User: The target is a lipocalin-like domain-containing protein from Reichenbachiella.

Target sequence: MTQCGTKDINRSFSSDQTNRLLSADAEKAWILVSRIENGENVYNDCLENNSLTFVHATTEDSLYVLGRATNCGSTTTIDTLYKAKYTLDANDNEIFQNTISLTDESHQSIESIQVGELTSSILKVSYTANGRAIQESYSY

Starting minibinder: MTDEQLLLALSPDAYRNPQLIRKVRNATGEEKRALYEKLFAIEQQWLDEKIDYKEYERRANVEKNAFMEKLIEKERQ

Computed backbone of the complex, before any changes:
């Protein structure tokens, strides 16, 4: 416990518990609420309904980035923009180390995602993409 | 817990609902903390495999709805 005053406690989760929070034991689509690039708020109508979907299956864990294609002004179609296999970095006691590692079988622009906050309703992440520092918040 | 965290726990679309934002703003710090502690305890039971996901959602919704009913009642007073 590193904060004082209130009972807002950052919890430590095992990798299995973390995967349950991320995937709801199967599939969970987190809706994008905010996006900051290099410290600037870049959220706009084109990002509405973008989502980060975690899928836990018996053979692999998959992450899908869903969103509008590049011509957002004329379409409301949601496409799979990116797919990767994910693993949860854990220490020797299986405690999640706040890093989601990604492996894309074709092309990978993001190697890992840092988790800053995770509850059943809130997922806050940061990562580097195309040389830019990205911070995003998702809700469920 | 911040007001943003509480709003998103109550509804993913909460930031587009000015009446909800006002209601949460008018809740006391103690009321907000009490809800958060209840939601945390229910979530932990699910993470500990004591209840399944469906029961977790049901219990969480009961507490969220009770909180909202109290806030609605306060506005009518």
């Amino acid at each position: 416990m590193t904060q004082c005053g209130t009972k807002d406690i950052n919890r430590s989760f095992s990798s299995d518990q973390t995967n349950r929070l991320l995937s709801a034991d199967a599939e969970k689509a987190w809706i994008l609420v905010s996006r900051i690039e290099n410290g600037e708020n870049v959220y706009n109508d084109c990002l509405e309904n973008n989502s980060l979907t975690f899928v836990h299956a018996t053979t692999e864990d998959s992450l899908y980035v869903l969103g509008r294609a590049t011509n957002c002004g004329s379409t409301t179609t949601i496409d799979t923009l990116y797919k990767a296999k994910y693993t949860l970095d854990a220490n020797d006691n299986e405690i999640f180390q706040n890093t989601i590692s990604l492996t894309d079988e074709s092309h990978q622009s993001i190697e890992s995602i840092q988790v800053g906050e995770l509850t059943s309703s809130i997922l806050k992440v940061s990562y580097t993409a195309n040389g830019r520092a990205i911070q995003e918040s998702y809700s469920y | 817990m911040t007001d943003e965290q509480l709003l998103l726990a109550l509804s993913p679309d909460a930031y587009r609902n000015p009446q909800l934002i006002r209601k949460v703003r008018n809740a006391t710090g103690e009321e907000k903390r009490a809800l958060y502690e209840k939601l945390f305890a229910i979530e932990q039971q699910w993470l500990d495999e004591k209840i399944d996901y469906k029961e977790y959602e049901r219990r969480a919704n009961v507490e969220k709805n009770a909180f909202m009913e109290k806030l609605i009642e306060k506005e009518r007073q």

All structures and binding effects here are computed rather than measured, and may be mistaken.

The first mutant has Q5H and W46L. Binder Q5 hydrogen-bonds to target E117 and touches I122, while binder W46 lies against target R20, L21, A24 and D25. What happens?

Expert: Computed binding is about level, so the starting design remains the incumbent. H5 keeps the glutamine's contacts, but L46 touches only target R20. New contacts elsewhere, including a hydrogen bond from binder Y53 to target K28, may offset the lost ring.

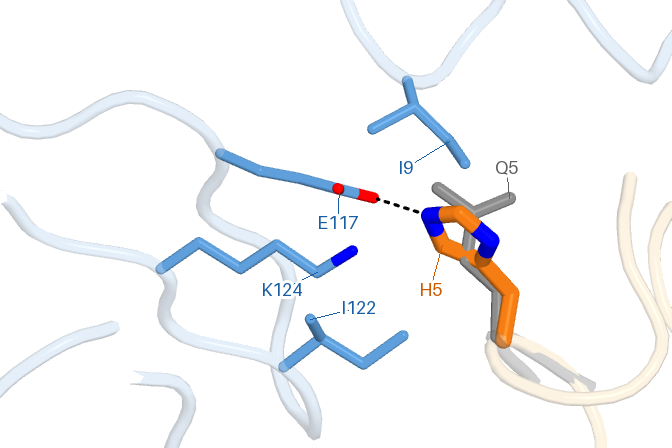
Q5H is shown near target E117 and I122, with the old side chain gray, the new one orange and target residues blue. Throughout, dashed lines are the polar contacts of just the one model drawn; the text follows the consensus of the predictions, so the two can differ.

User: What about Y36V and E37Q in helix 4? Binder Y36 grazes target D8, and binder E37 has no lasting contact.

Expert: Predicted affinity hardly moves, and neither substitution is kept. Neither new residue engages the target, which suggests these positions contribute little in this design.

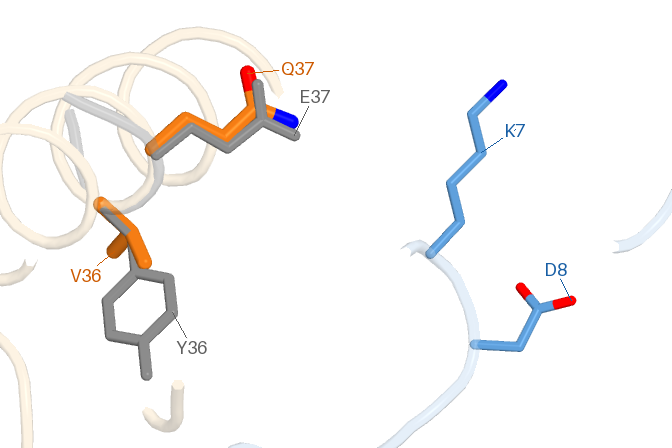
Y36V and E37Q are shown with target K7 and D8.

User: In the same helix, F40 rests on target R11, and binder E43 forms a salt bridge with that arginine and a hydrogen bond to the target's S120 backbone. How do F40E and E43D fare?

Expert: They are predicted to diminish binding. The mutant cannot be placed reliably, so its contacts are unknown. Removing the ring or shortening the acid's reach could each loosen the hold on target R11.

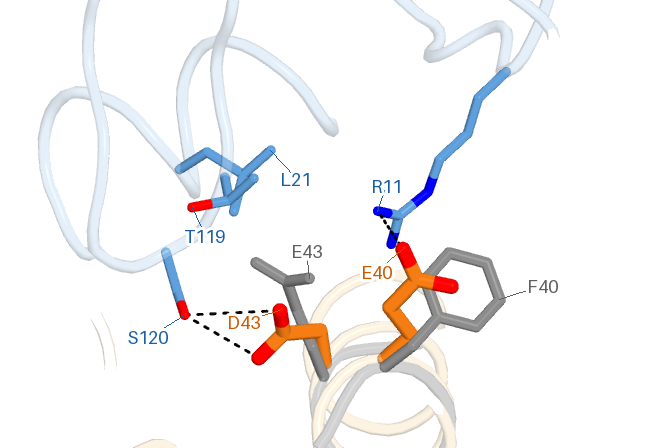
F40E and E43D appear beside target R11, L21, T119 and S120.

User: Binder Q5 and D48 hydrogen-bond to target E117 and Q17, respectively. What do Q5M and D48S do?

Expert: Computed binding goes down, with no dependable bound arrangement. Methionine lacks glutamine's hydrogen-bond donor and serine is shorter than aspartate, so either polar link might suffer.

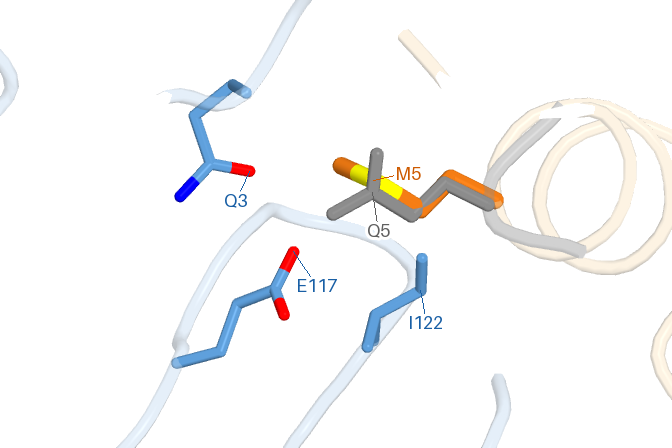
Q5M is drawn with target Q3, E117 and I122.

User: And L47F with D48L? Binder L47 nestles against target F13, Q17 and L21, beside the hydrogen bond made by binder D48.

Expert: This mutant is inferior by the score, and its position on the target is uncertain. Phenylalanine may crowd the leucine's site, or the loss of the neighboring polar group may be responsible.

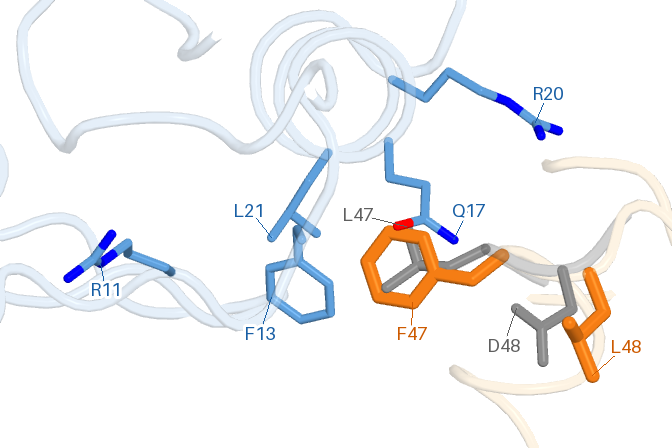
L47F and D48L are shown with target F13, Q17, R20 and L21.

User: E37F changes a binder residue without steady contacts, and L47M replaces that same packed leucine. What is the result?

Expert: Predicted affinity falls, and no trustworthy complex emerges. Flexible methionine might fit less snugly than branched leucine, although its effect cannot be separated from that of E37F.

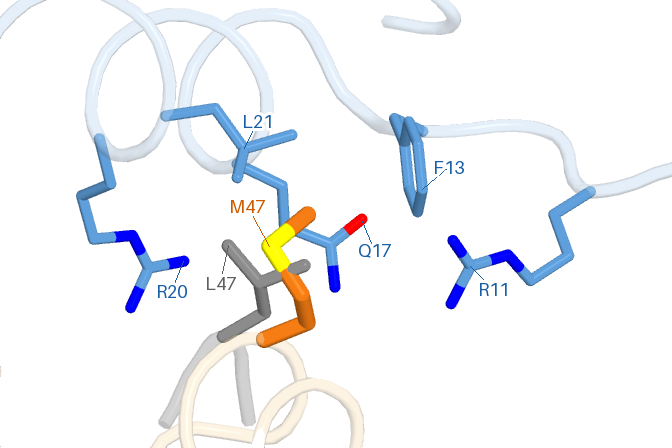
L47M appears among target F13, Q17, R20 and L21.

User: Suppose that leucine changes through L47Q, along with R33D at a noncontacting position in helix 4?

Expert: The mutant roughly ties with the incumbent, which stays. Q47 gives up packing against target F13 and L21 but hydrogen-bonds to the target's Q17 backbone. That bond may compensate for the lost hydrophobic contact.

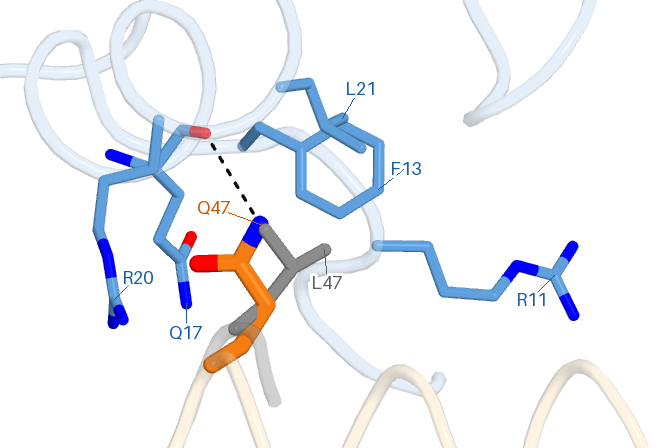
L47Q is drawn near target F13, Q17, R20 and L21.

User: Next are M1V and V62A. The backbone of binder M1 hydrogen-bonds to target D8, while binder V62, in helix 5, has no stable target partner.

Expert: Computed binding goes up, making this the incumbent. Neither new residue holds on to the target, though binder E43 gains packing against target S120. A subtle repositioning is possible, but the contacts do not clearly explain the gain.

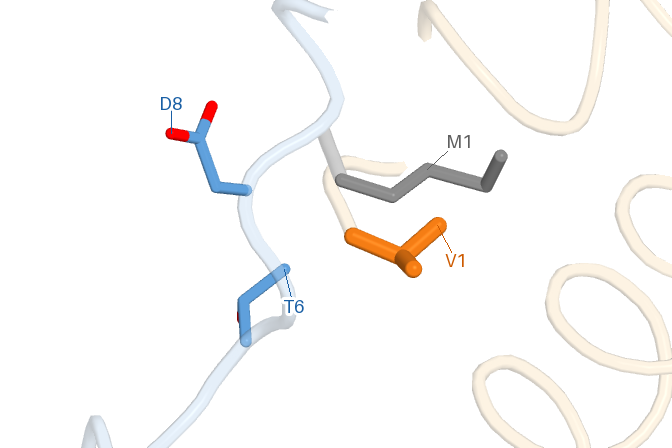
M1V is shown beside target T6 and D8.

User: What of L20S and E49K? Binder L20, in helix 3, makes no steady contact. Loop residue E49 only brushes target R20, though the starting model shows a salt bridge there.

Expert: Predicted affinity rises sharply, and both substitutions carry forward. K49 packs against target R20, while binder S20 stays off the interface. Binder L8, A9 and P12 gain contacts with target S139, I122 and I31, respectively, while some others disappear, including binder R16's salt bridge to target E48. Lysine and arginine share a charge, so a broader resettling seems likelier than direct attraction, and neither substitution can take sole credit.

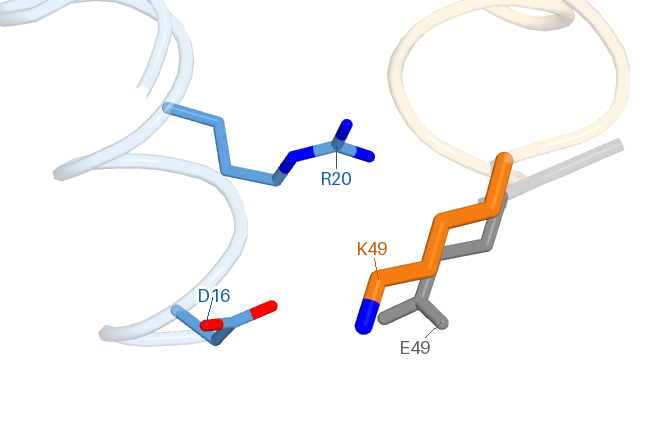
E49K is drawn with target D16 and R20.

User: Binder R16, in helix 2, now hydrogen-bonds to the target's V33 backbone and leans on target Y43. Binder E57 skims target Y140. How do R16I and E57A compare?

Expert: They are far inferior by the score. Neither replacement maintains a target contact. Isoleucine lacks arginine's reach and side-chain donors, a plausible cause, although E57A may contribute.

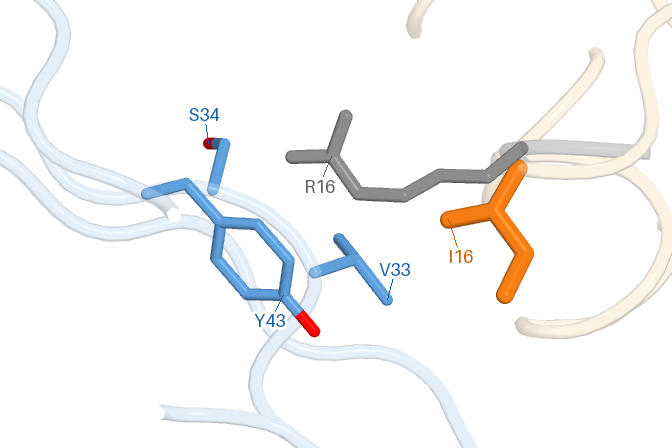
R16I appears near target V33, S34 and Y43.

User: What happens with E4N and E43K? Binder E4 and E43 form salt bridges with target K124 and R11, respectively, and E43 also hydrogen-bonds to target S120.

Expert: Computed binding goes down steeply, leaving no reliable picture of the complex. Both acids are gone, and lysine would put a positive charge near target R11, so poorer charge matching is a likely reason.

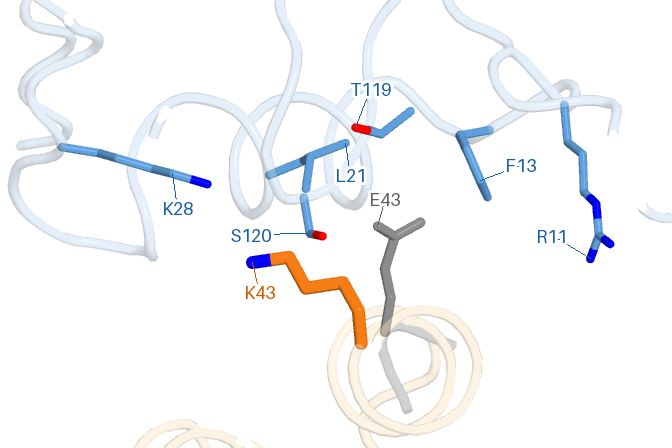
E43K is shown among target R11, L21, T119 and S120.

User: And E43T with W46E? Binder E43 links target R11 and S120, and binder W46 covers target R20, A24 and D25.

Expert: The pair is predicted to diminish binding. T43 retains a hydrogen bond to target S120 but loses the salt bridge. E46 forms its own bridge with target R20, apparently too little to replace the original one and the tryptophan's broad packing.

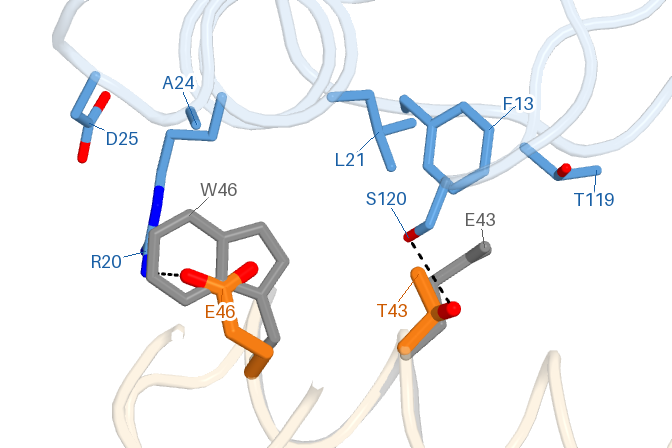
E43T and W46E are drawn with target R20, A24, D25 and S120.

User: Binder Y15, in helix 2, lies against target V33 and S34, and binder E57 lightly touches target Y140. What do Y15P and E57K give?

Expert: They give a large fall in predicted affinity. P15 keeps only target V33, and K57 still just grazes target Y140. Proline offers less surface and can distort a helix, which may explain much of the loss.

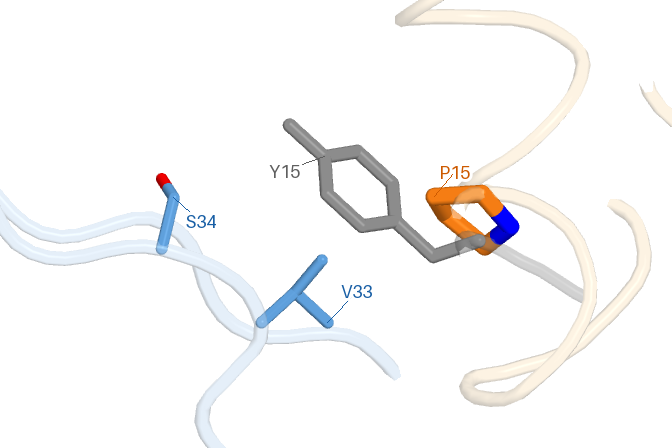
Y15P appears beside target V33 and S34.

User: What if Y15D replaces that same tyrosine, together with Y53F in helix 5, where the old ring rests on target A24?

Expert: The mutant is far inferior to the incumbent by the score. D15 scarcely reaches target V33, whereas F53 still meets target A24. A short, charged side chain suits a valine surface poorly, making Y15D the likelier cause.

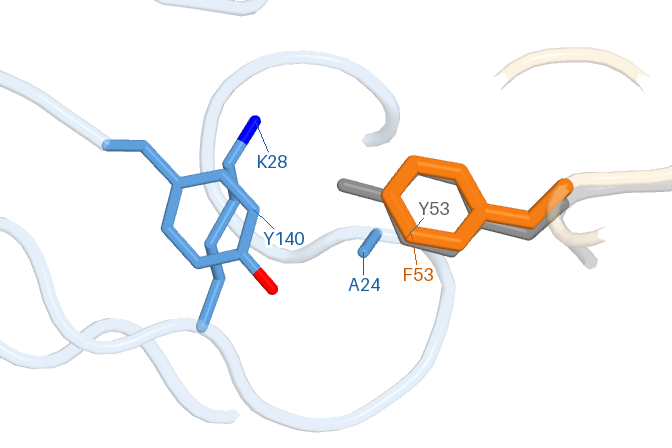
Y53F is shown with target A24, K28 and Y140.

User: How about Q5E and W46F? Binder Q5 hydrogen-bonds to target E117, and binder W46 spans target R20, A24 and D25.

Expert: Predicted affinity falls. E5 trades the hydrogen bond for a like charge near target E117, and F46 holds only target R20. Repulsion and reduced packing may both matter, though the earlier mutant containing W46L tolerates a smaller residue.

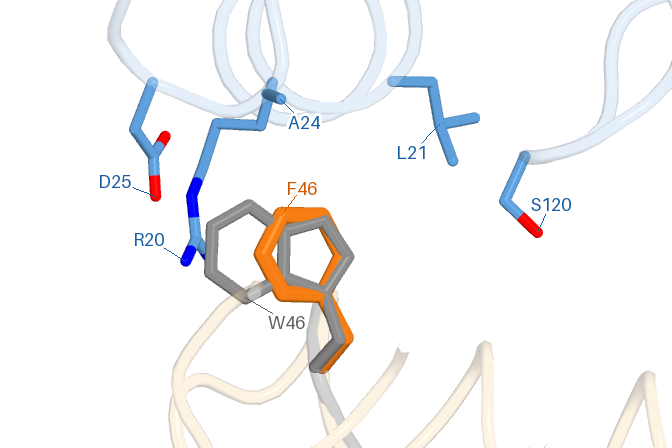
W46F is drawn near target R20, L21, A24 and D25.

User: Binder P12, in helix 2, sits against target I31, S139 and Y140. What follows from P12L plus W46A, which removes the ring over target R20?

Expert: Computed binding goes down a long way. L12 exchanges target Y140 for V33, A46 hardly reaches target R20, and binder L8 loses its backbone hydrogen bond to target S139. Disturbing two patches at once probably accounts for the size of the drop.

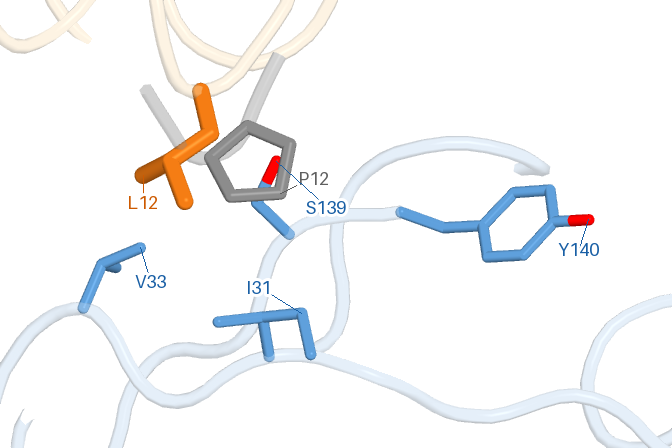
P12L appears among target I31, V33, S139 and Y140.

User: Consider L47Y and K64I. Binder L47 fits against target F13, Q17 and L21, and binder K64, in helix 5, hydrogen-bonds to target S121.

Expert: These are predicted to diminish binding greatly, and the bound geometry is unresolved. Tyrosine may be too bulky for the site, while isoleucine cannot supply lysine's side-chain hydrogen bond.

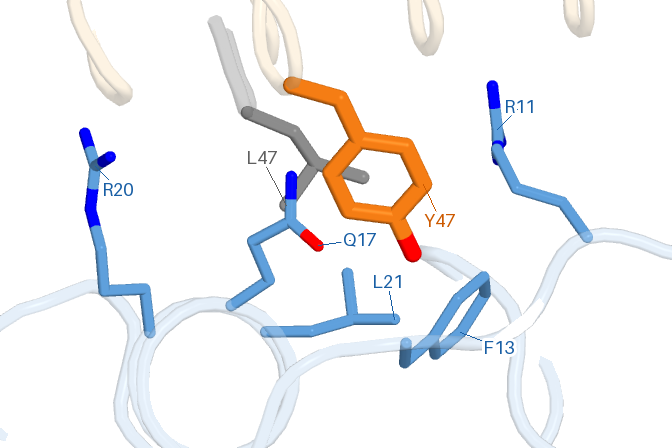
L47Y is shown with target F13, Q17, R20 and L21.

User: What about Y36M with Y53F? Binder Y36 now hydrogen-bonds to target E117 and touches I122, while binder Y53 rests on target A24.

Expert: The pair is predicted to boost binding, and the mutant becomes the incumbent. M36 only brushes target I122, but F53 packs against target A24, K28 and Y140, and binder E57 gains a hydrogen bond to target Y140. Losing the hydroxyl may let the ring settle more closely. Y53F shows no such added packing alongside Y15D, however, so its effect may depend on context, and Y36M may share the credit.

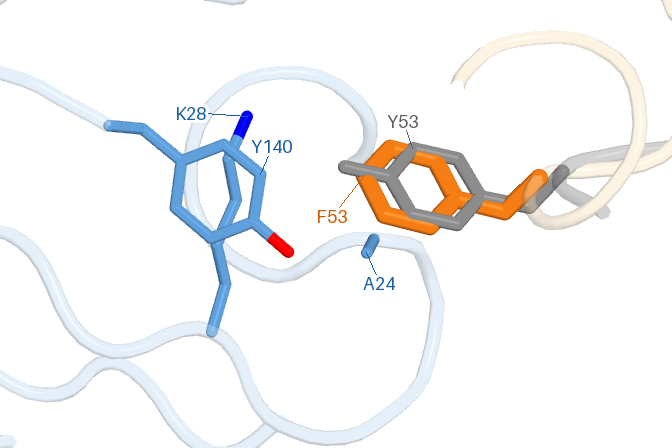
Y53F is drawn beside target A24, K28 and Y140.

User: Which design is best overall, and what does this target want from a binder?

Expert: The best carries M1V, L20S, Y36M, E49K, Y53F and V62A. Its computed binding is far above that of the start, and its interface is modelled with confidence.

Final sequence: VTDEQLLLALSPDAYRNPQSIRKVRNATGEEKRALMEKLFAIEQQWLDKKIDFKEYERRANAEKNAFMEKLIEKERQ

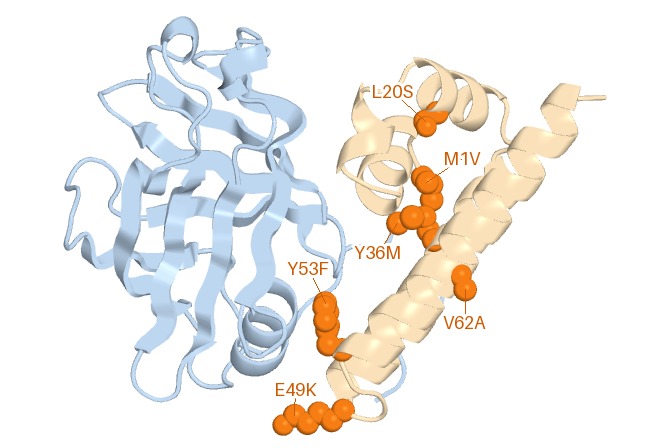
The whole final complex shows the target in pale blue and the binder in pale orange, with side chains that differ from the start as orange spheres.

Because the substitutions come in pairs, preferences at single positions are inferences. In binder helix 4, the predictions favor an aromatic F40 and a long, acidic E43 at target R11, a broad W46 over target R20, A24 and D25, and L47 against target F13 and L21. Leucine at 46 and glutamine at 47 appear tolerable in the starting design.

In helices 1 and 2, they favor acidic E4 near target K124, a neutral hydrogen-bonding residue at binder position 5, compact P12, aromatic Y15, and R16 reaching the target's V33 backbone. Binder L8 and A9 add nonpolar packing on target I122. Further along, the favored design has K49 and F53, with binder Y56, E57 and K64 hydrogen-bonding to target S120, Y140 and S121, respectively.

The predictions disfavor mutants that shorten binder E43 or reverse its charge, put an aromatic ring at 47, replace Y15 or R16 with smaller residues, combine P12L with W46A, or place an acid beside target E117.